A helical minibinder against a peroxiredoxin from Candidatus Midichloriaceae

The binder covers a helix near the C-terminus of a peroxiredoxin from Candidatus Midichloriaceae, along with neighbouring strands and loops. This surface mixes nonpolar and aromatic side chains with charged ones. The starting binder has 68 residues, arranged as two helices and an acidic tail.

Target sequence: MNQKNEQLKIGDKAPTFESESTKGKISLTDYKDKYLVLYFYPKDATPGCTIQANEFVELYDKFQEIDTEVIGISRDSMTSHHNFCKKENIVFPLISDTDGKLCESYKVLQEKVNFGKRYVGIVRSTFIVGKDQTIHKTWYDVKASGHALNVLYAVEALKEMDEIMDE

Starting binder sequence: DERYEEMRKMMKPAIPIIRKLKASGVDREELREISRELLKVVFDFLDEMEELENELSEEEEEEEEEEQ

The predicted pose of the binder on its target:
Amino acid sequence: MNQKNEQLKIGDKAPTFESESTKGKISLTDYKDKYLVLYFYPKDATPGCTIQANEFVELYDKFQEIDTEVIGISRDSMTSHHNFCKKENIVFPLISDTDGKLCESYKVLQEKVNFGKRYVGIVRSTFIVGKDQTIHKTWYDVKASGHALNVLYAVEALKEMDEIMDE
Amino acid sequence: DERYEEMRKMMKPAIPIIRKLKASGVDREELREISRELLKVVFDFLDEMEELENELSEEEEEEEEEEQ
């Protein structure tokens, strides 16, 4: 009914996936006991996507310290992802969503117009999926620079609240 | 770093309050609701800081996706 409300919201069940990645086939249920950061980016090896990947790489050990996995998603081929990981030293998984099913389920695909041409592309978006496999935070249409640090802050807040509640 | 410290200062007063409510026997469901509201305030702050950082930055985040 309301097309503007199709984007995922905090509290929604995280769309499931079972996808090929640079670390093998991975699924949502592989991460039941962790927070999971899913970041969707338009295309390997472009300037903004390289900045974003580098910032997540710089912070990856901090994400690991708080039992949180980071996964990047784009529609590029596995060959492209392997080259991107090698060049930029990306140590976390990149999912190759060539058919766009994962992107579509997370509502990050949008018709874009570039130089008068219409095409369907990924809107740079990030999600925190909780241990309960629900969405705990969403970011749609973000800028690459500085974003990864704010994601880390959000996960740290979630982890601190969990620890208090579990006492 | 400085933004992180401000986020932490925002969270720190909330922690002892939640612990006090828990020790007082407040229902677990009510504690979860209170926790969600506090997280919402933190998340709104982080979103505002990200937006401000983007406005102050002269970054050229040009998404040149000319081809499909």

All structures and binding effects described here are computed, not measured. Each variant is built on and compared with the parent, the best design up to that point. Mutations always refer to the binder.

(1) L39A/E61K is expected to weaken the complex with the target. In the parent, L39 of helix 2 rests against target A157, L158 and M161, while E61 in the tail only grazes target K143, A144 and S145. The variant yields no reliable binding geometry, so its contacts cannot be described. Alanine would leave much of the leucine's space empty, and lysine would bring a positive charge near target K143. Either could contribute, and the starting design remains the parent.

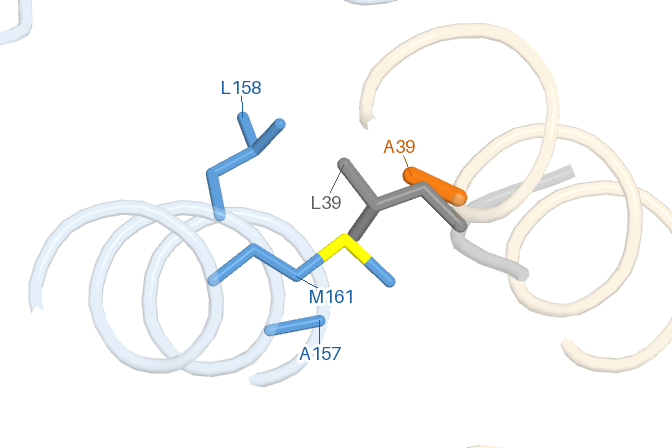
L39A beside target A157, L158 and M161, with the old side chain in gray, the new one in orange and target residues in blue. In every panel, a dashed line is a polar contact in that particular model; the text counts only contacts that most of the models share.

(2) The binder with R8Y/R19Q should bind about as avidly as the parent. In helix 1, R8 forms a salt bridge with target E160 and R19 forms one with target E167. Neither replacement keeps a stable contact, and binder E50 also stops packing against target H147. These bridges appear to add little, perhaps because water competes well for exposed charges. The parent is retained.

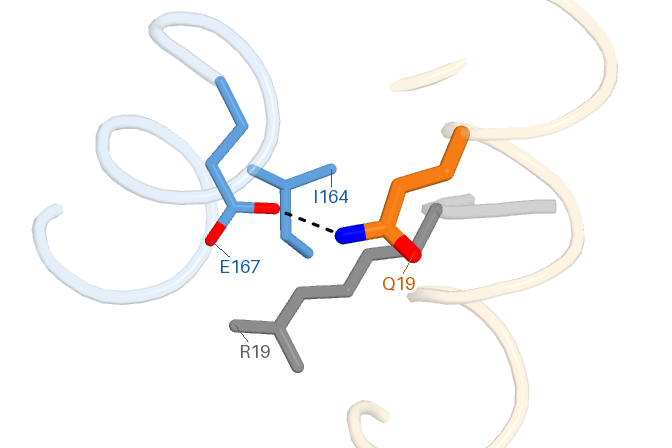
R19Q with target I164 and E167.

(3) The predicted grip of L39I/F43H on the target loosens greatly. Binder F43 ordinarily lies against target I10, K137, A154 and L158, one helical turn from L39. No dependable placement emerges for the variant. Isoleucine branches closer to the backbone than leucine, and histidine is smaller and more polar than phenylalanine, so the pair plausibly spoils the fit to a largely nonpolar patch. Their separate effects are unknown, and neither is kept.

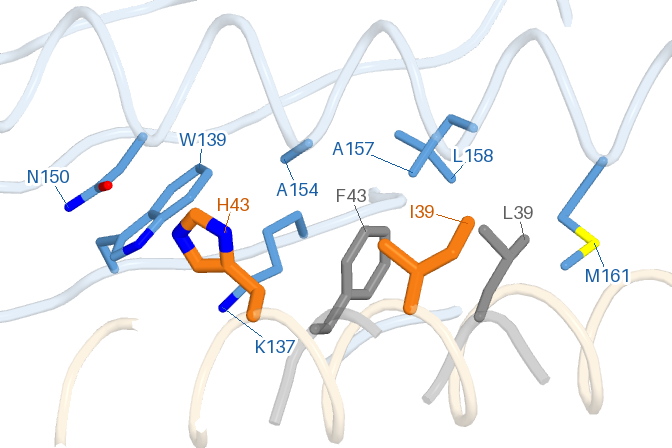
F43H and L39I with target residues including K137, A154, A157, L158 and M161.

(4) In a word, the prediction for I18V/L46P is worse. V18 in helix 1 keeps the isoleucine's contact with target I164 and adds M161, but P46 in helix 2 gives up the leucine's packing on target Y153 and A154. The binder shifts, D47 loses its salt bridge to target K137 and hydrogen bond to W139, and E50 loses its hydrogen bond to target H147. Proline disrupts helical backbone bonding, making it the likelier cause. The variant is discarded.

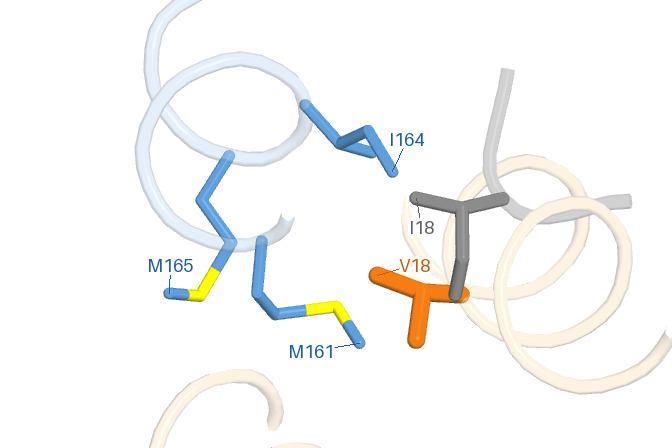
I18V with target M161, I164 and M165.

(5) L38F/L39Y is expected to make the complex less stable. Position 38 only brushes target M161, whether leucine or phenylalanine. Y39 still meets target L158 and M161 but no longer A157, and binder K22 loses its hydrogen bond to the backbone of target I164. Alanine, isoleucine and tyrosine at position 39 all appear in poorer variants, suggesting that leucine's shape suits the site, although each comes with a second mutation. The parent stands.

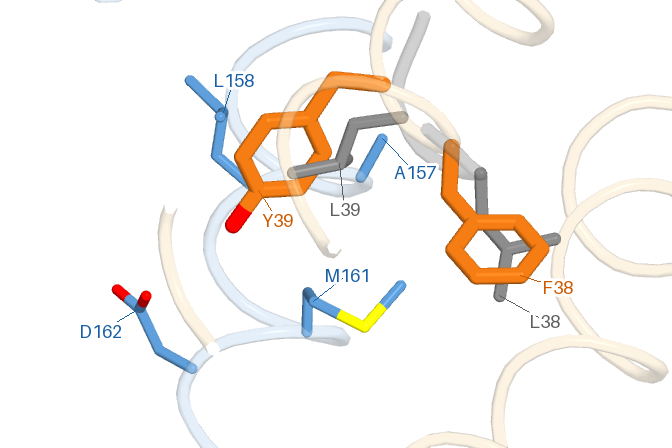
L39Y and L38F with target A157, L158, M161 and D162.

(6) The binder with D1E/L46R should bind less avidly than the parent. The N-terminal residue loses a marginal contact with target Y153. R46 trades packing on target Y153 and A154 for a hydrogen bond to N150. The binder shifts, gaining contacts from R19 to target I164 and from K40 to target I10, while E50 disengages from target H147 and N150. As with proline, removing L46 accompanies a displaced binder, which suggests that its nonpolar packing helps seat helix 2. Neither mutation is carried forward.

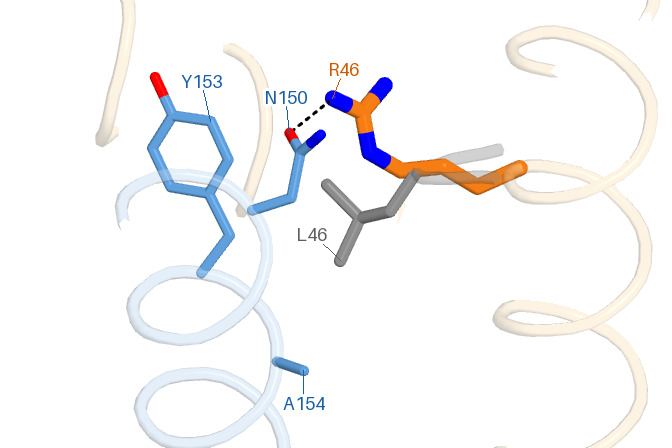
L46R with target N150, Y153 and A154.

(7) The modelled grip of I15M/E63D neither tightens nor loosens appreciably. M15 in helix 1 extends the isoleucine's packing on target I164 to E160 and M161. In the tail, E63 only skims target P42, whereas D63 hydrogen-bonds to target T46 and the backbone of G48 and C49, and forms a salt bridge with R124. These additions bring no clear benefit, possibly because immobilizing a flexible tail has its own cost. The parent is unchanged.

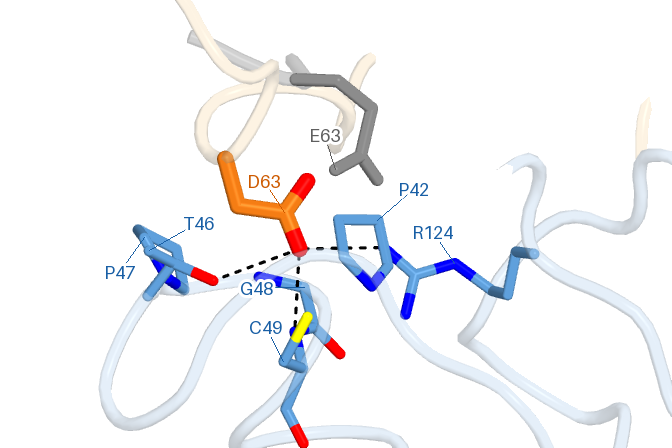
E63D with target residues including T46, G48, C49 and R124.

(8) Put briefly, E50F/E65D is predicted to be better. E50 in helix 2 hydrogen-bonds to target W139 and H147 and lies against H147 and N150. F50 forgoes those bonds and settles against target S145, G146 and H147. In the tail, D65 keeps only a faint contact with target N114 and Y119, where E65 had packing and a backbone hydrogen bond to Y119. An aromatic ring may cover the surface around the glycine without the cost of burying a charge, although its effect is not isolated. This variant becomes the parent.

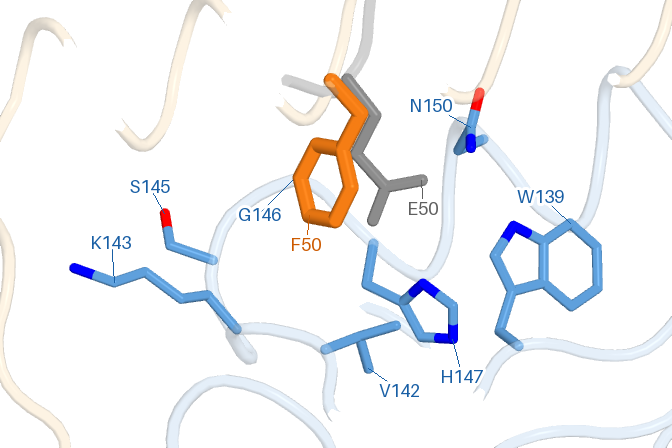
E50F with target residues including W139, S145, G146, H147 and N150.

(9) R32N/F43M is expected to leave the strength of the complex essentially unchanged. Position 32 in helix 2 stays at the fringe of target M165, and M43 meets target K137, A154 and L158 just as F43 does in this parent. Binder F50 gains contact with target N150, while binder E63 loses a salt bridge that this parent makes with target R124. Flexible, nonpolar methionine seems able to occupy the phenylalanine's site in this combination. With no clear gain, the variant is not adopted.

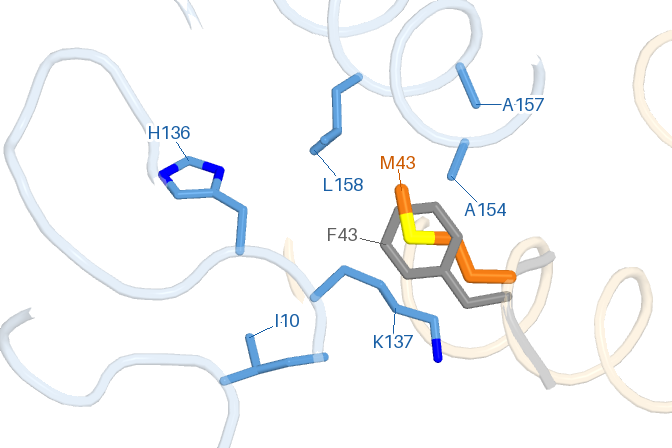
F43M with target residues including K137, A154 and L158.

(10) The binder with I15K/E67D should bind more avidly than the parent. I15 lies against target E160 and I164; K15 keeps the I164 contact and adds a salt bridge to target E167. Lysine plausibly suits this spot because its hydrocarbon stem can cover the isoleucine while its charged tip reaches the glutamate. Nearby, binder M11 gains target M161, and binder I18 and K22 gain M165. The tail withdraws from target Y119 at both D67 and Q68. Both mutations pass into the new parent.

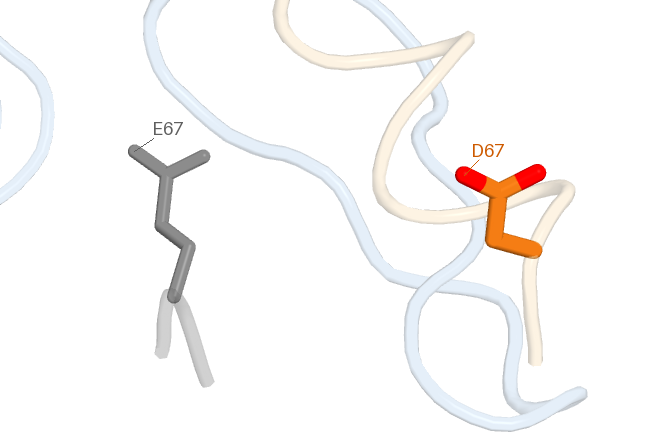
E67D, with the old binder superposed on the new pose and no target residue near enough to be drawn.

(11) The predicted grip of K15V/K22V loosens sharply. V15 still contacts target I164 but cannot pair with E167. K22 in helix 1 hydrogen-bonds to the backbone of target I164, M165 and E167 and rests on M165, whereas V22 hardly reaches the target. A lysine here can cap the exposed carbonyls at the end of the target helix, which a short nonpolar side chain cannot do. Losing both lysines probably releases this end of the interface, and the parent is kept.

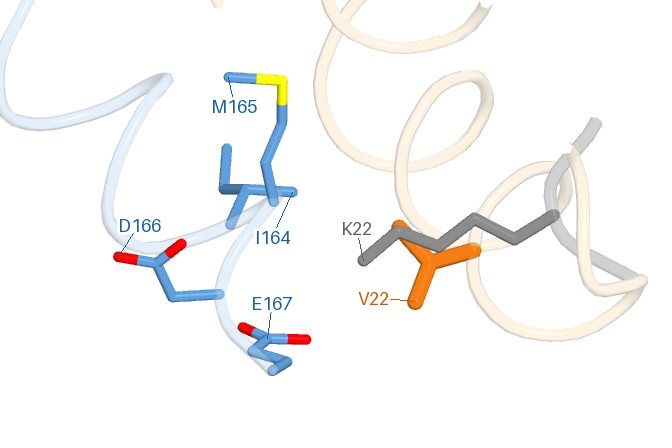
K22V with target I164, M165, D166 and E167.

(12) In short, K15V/D47N is predicted to be much worse. V15 again keeps target I164 and loses E167. D47 in helix 2 forms a salt bridge with target K137 and hydrogen bonds with W139 and N150, while N47 makes only glancing contact with W139 and N150. Asparagine is similar in size, so the missing charge probably matters. Because K15V is shared with variant 11 and is not tested alone, neither large loss can be assigned to position 22 or 47 by itself. The parent stays.

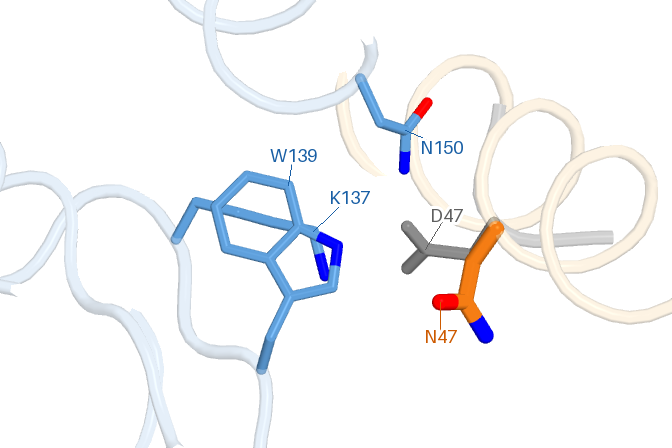
D47N with target K137, W139 and N150.

(13) F43M alone is expected to weaken the complex. M43 again preserves the contacts with target K137, A154 and L158, but further along helix 2, L46 loses target A154 and F50 loses target K143. The same mutation is tolerated in variant 9, alongside R32N and on an earlier parent. Methionine therefore seems a context-dependent substitute, and the rigid ring may support neighbouring contacts more reliably. F43 is retained.

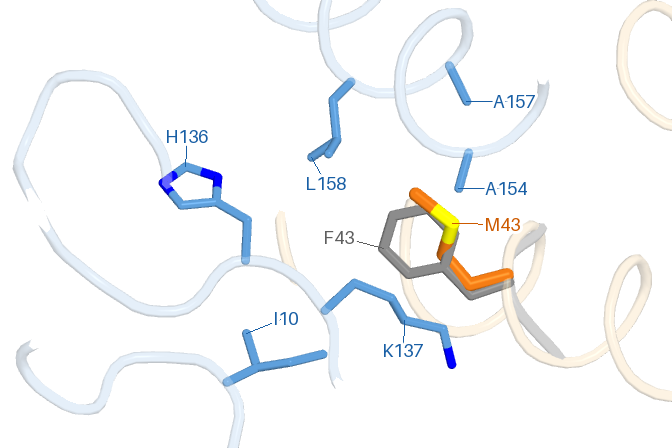
F43M with target residues including I10, K137, A154 and L158.

(14) The binder with N54D should bind less avidly than the parent. N54 in helix 2 lies against target K143, but D54 scarcely meets it and forms no salt bridge despite the complementary charge. Binder F50 exchanges target K143 for S145, and binder K22 and S35 lose their packing on target M165. Aspartate may prefer to stay hydrated rather than rest against the lysine's stem. The mutation is dropped.

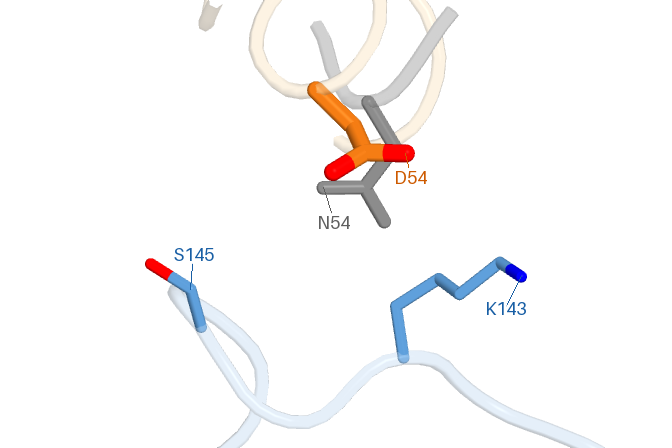
N54D with target K143 and S145.

(15) The modelled grip of R28E on the target tightens. Although R28 in helix 2 hydrogen-bonds to the backbone of target M165 in the starting design, it has no lasting contact in the current parent, and neither does E28. Elsewhere, binder Y4 gains a hydrogen bond to target E156 and binder A14 meets target M161, while the K22 bond to target I164 and the F43 contact with target L158 disappear. The contacts offer no clear explanation for the gain. R28E is carried into the new parent.

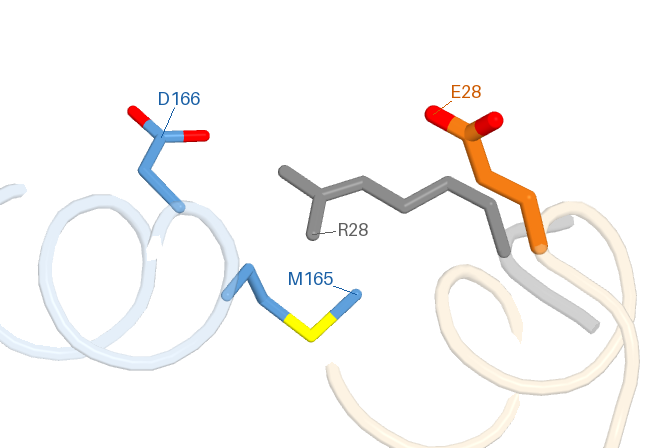
R28E with target M165 and D166.

(16) In a word, the prediction for E5V/N54L is neutral. Position 5 in helix 1 has no stable target contact before or after mutation, and L54 lies against target K143 as asparagine does. Binder F50 loses K143, as it does with N54D, so that loss alone seems insufficient to explain a poorer result. Position 54 appears to accept an uncharged side chain that maintains the packing. The parent is retained.

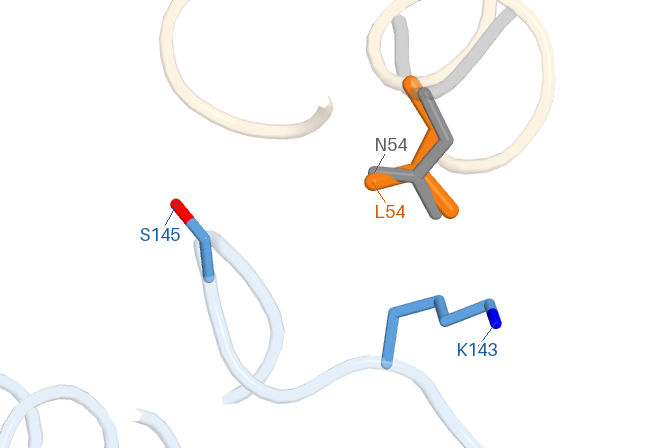
N54L with target K143 and S145.

The best design overall is variant 15, which carries I15K/R28E/E50F/E65D/E67D. It is predicted to bind far better than the starting design, and its interface is modelled with confidence.

Final binder sequence: DERYEEMRKMMKPAKPIIRKLKASGVDEEELREISRELLKVVFDFLDEMFELENELSEEEEEEEDEDQ

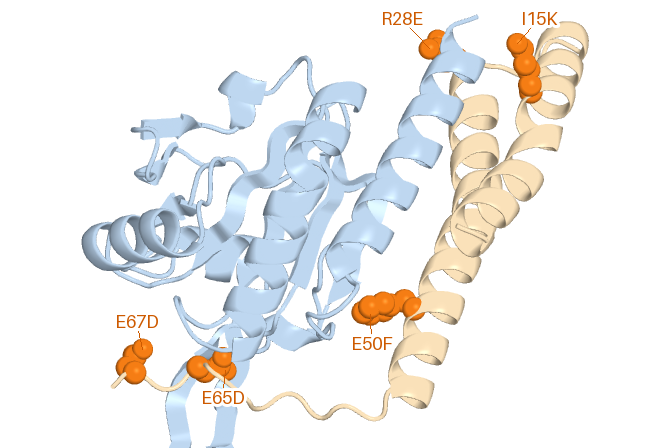
The whole final complex, with the target in pale blue, the binder in pale orange and side chains that differ from the start as orange spheres.

The predictions favor a nonpolar core along the target helix, flanked by specific polar contacts, although much of the evidence comes from paired mutations. The core uses binder L39 against target A157, L158 and M161, F43 against target K137 and A154, and L46 against target Y153 and A154. Binder Y4, M7, M11 and I18 extend this coverage from target Y153 to M165. At one end, the preferred designs have lysines at binder positions 15 and 22, reaching target E167 and the backbone at the helix terminus. At the other, they have aspartate at 47 for target K137, W139 and N150, phenylalanine at 50 over target G146 and H147, and an uncharged residue at 54 beside target K143. Glutamate is favored at 28 for reasons that remain unclear, while the salt bridges from binder R8 and R19 and extra tail contacts appear to matter little. The predictions argue against resizing or reshaping L39, replacing F43, placing proline or arginine at 46, shortening the lysines to valine, neutralizing D47, or introducing aspartate at 54.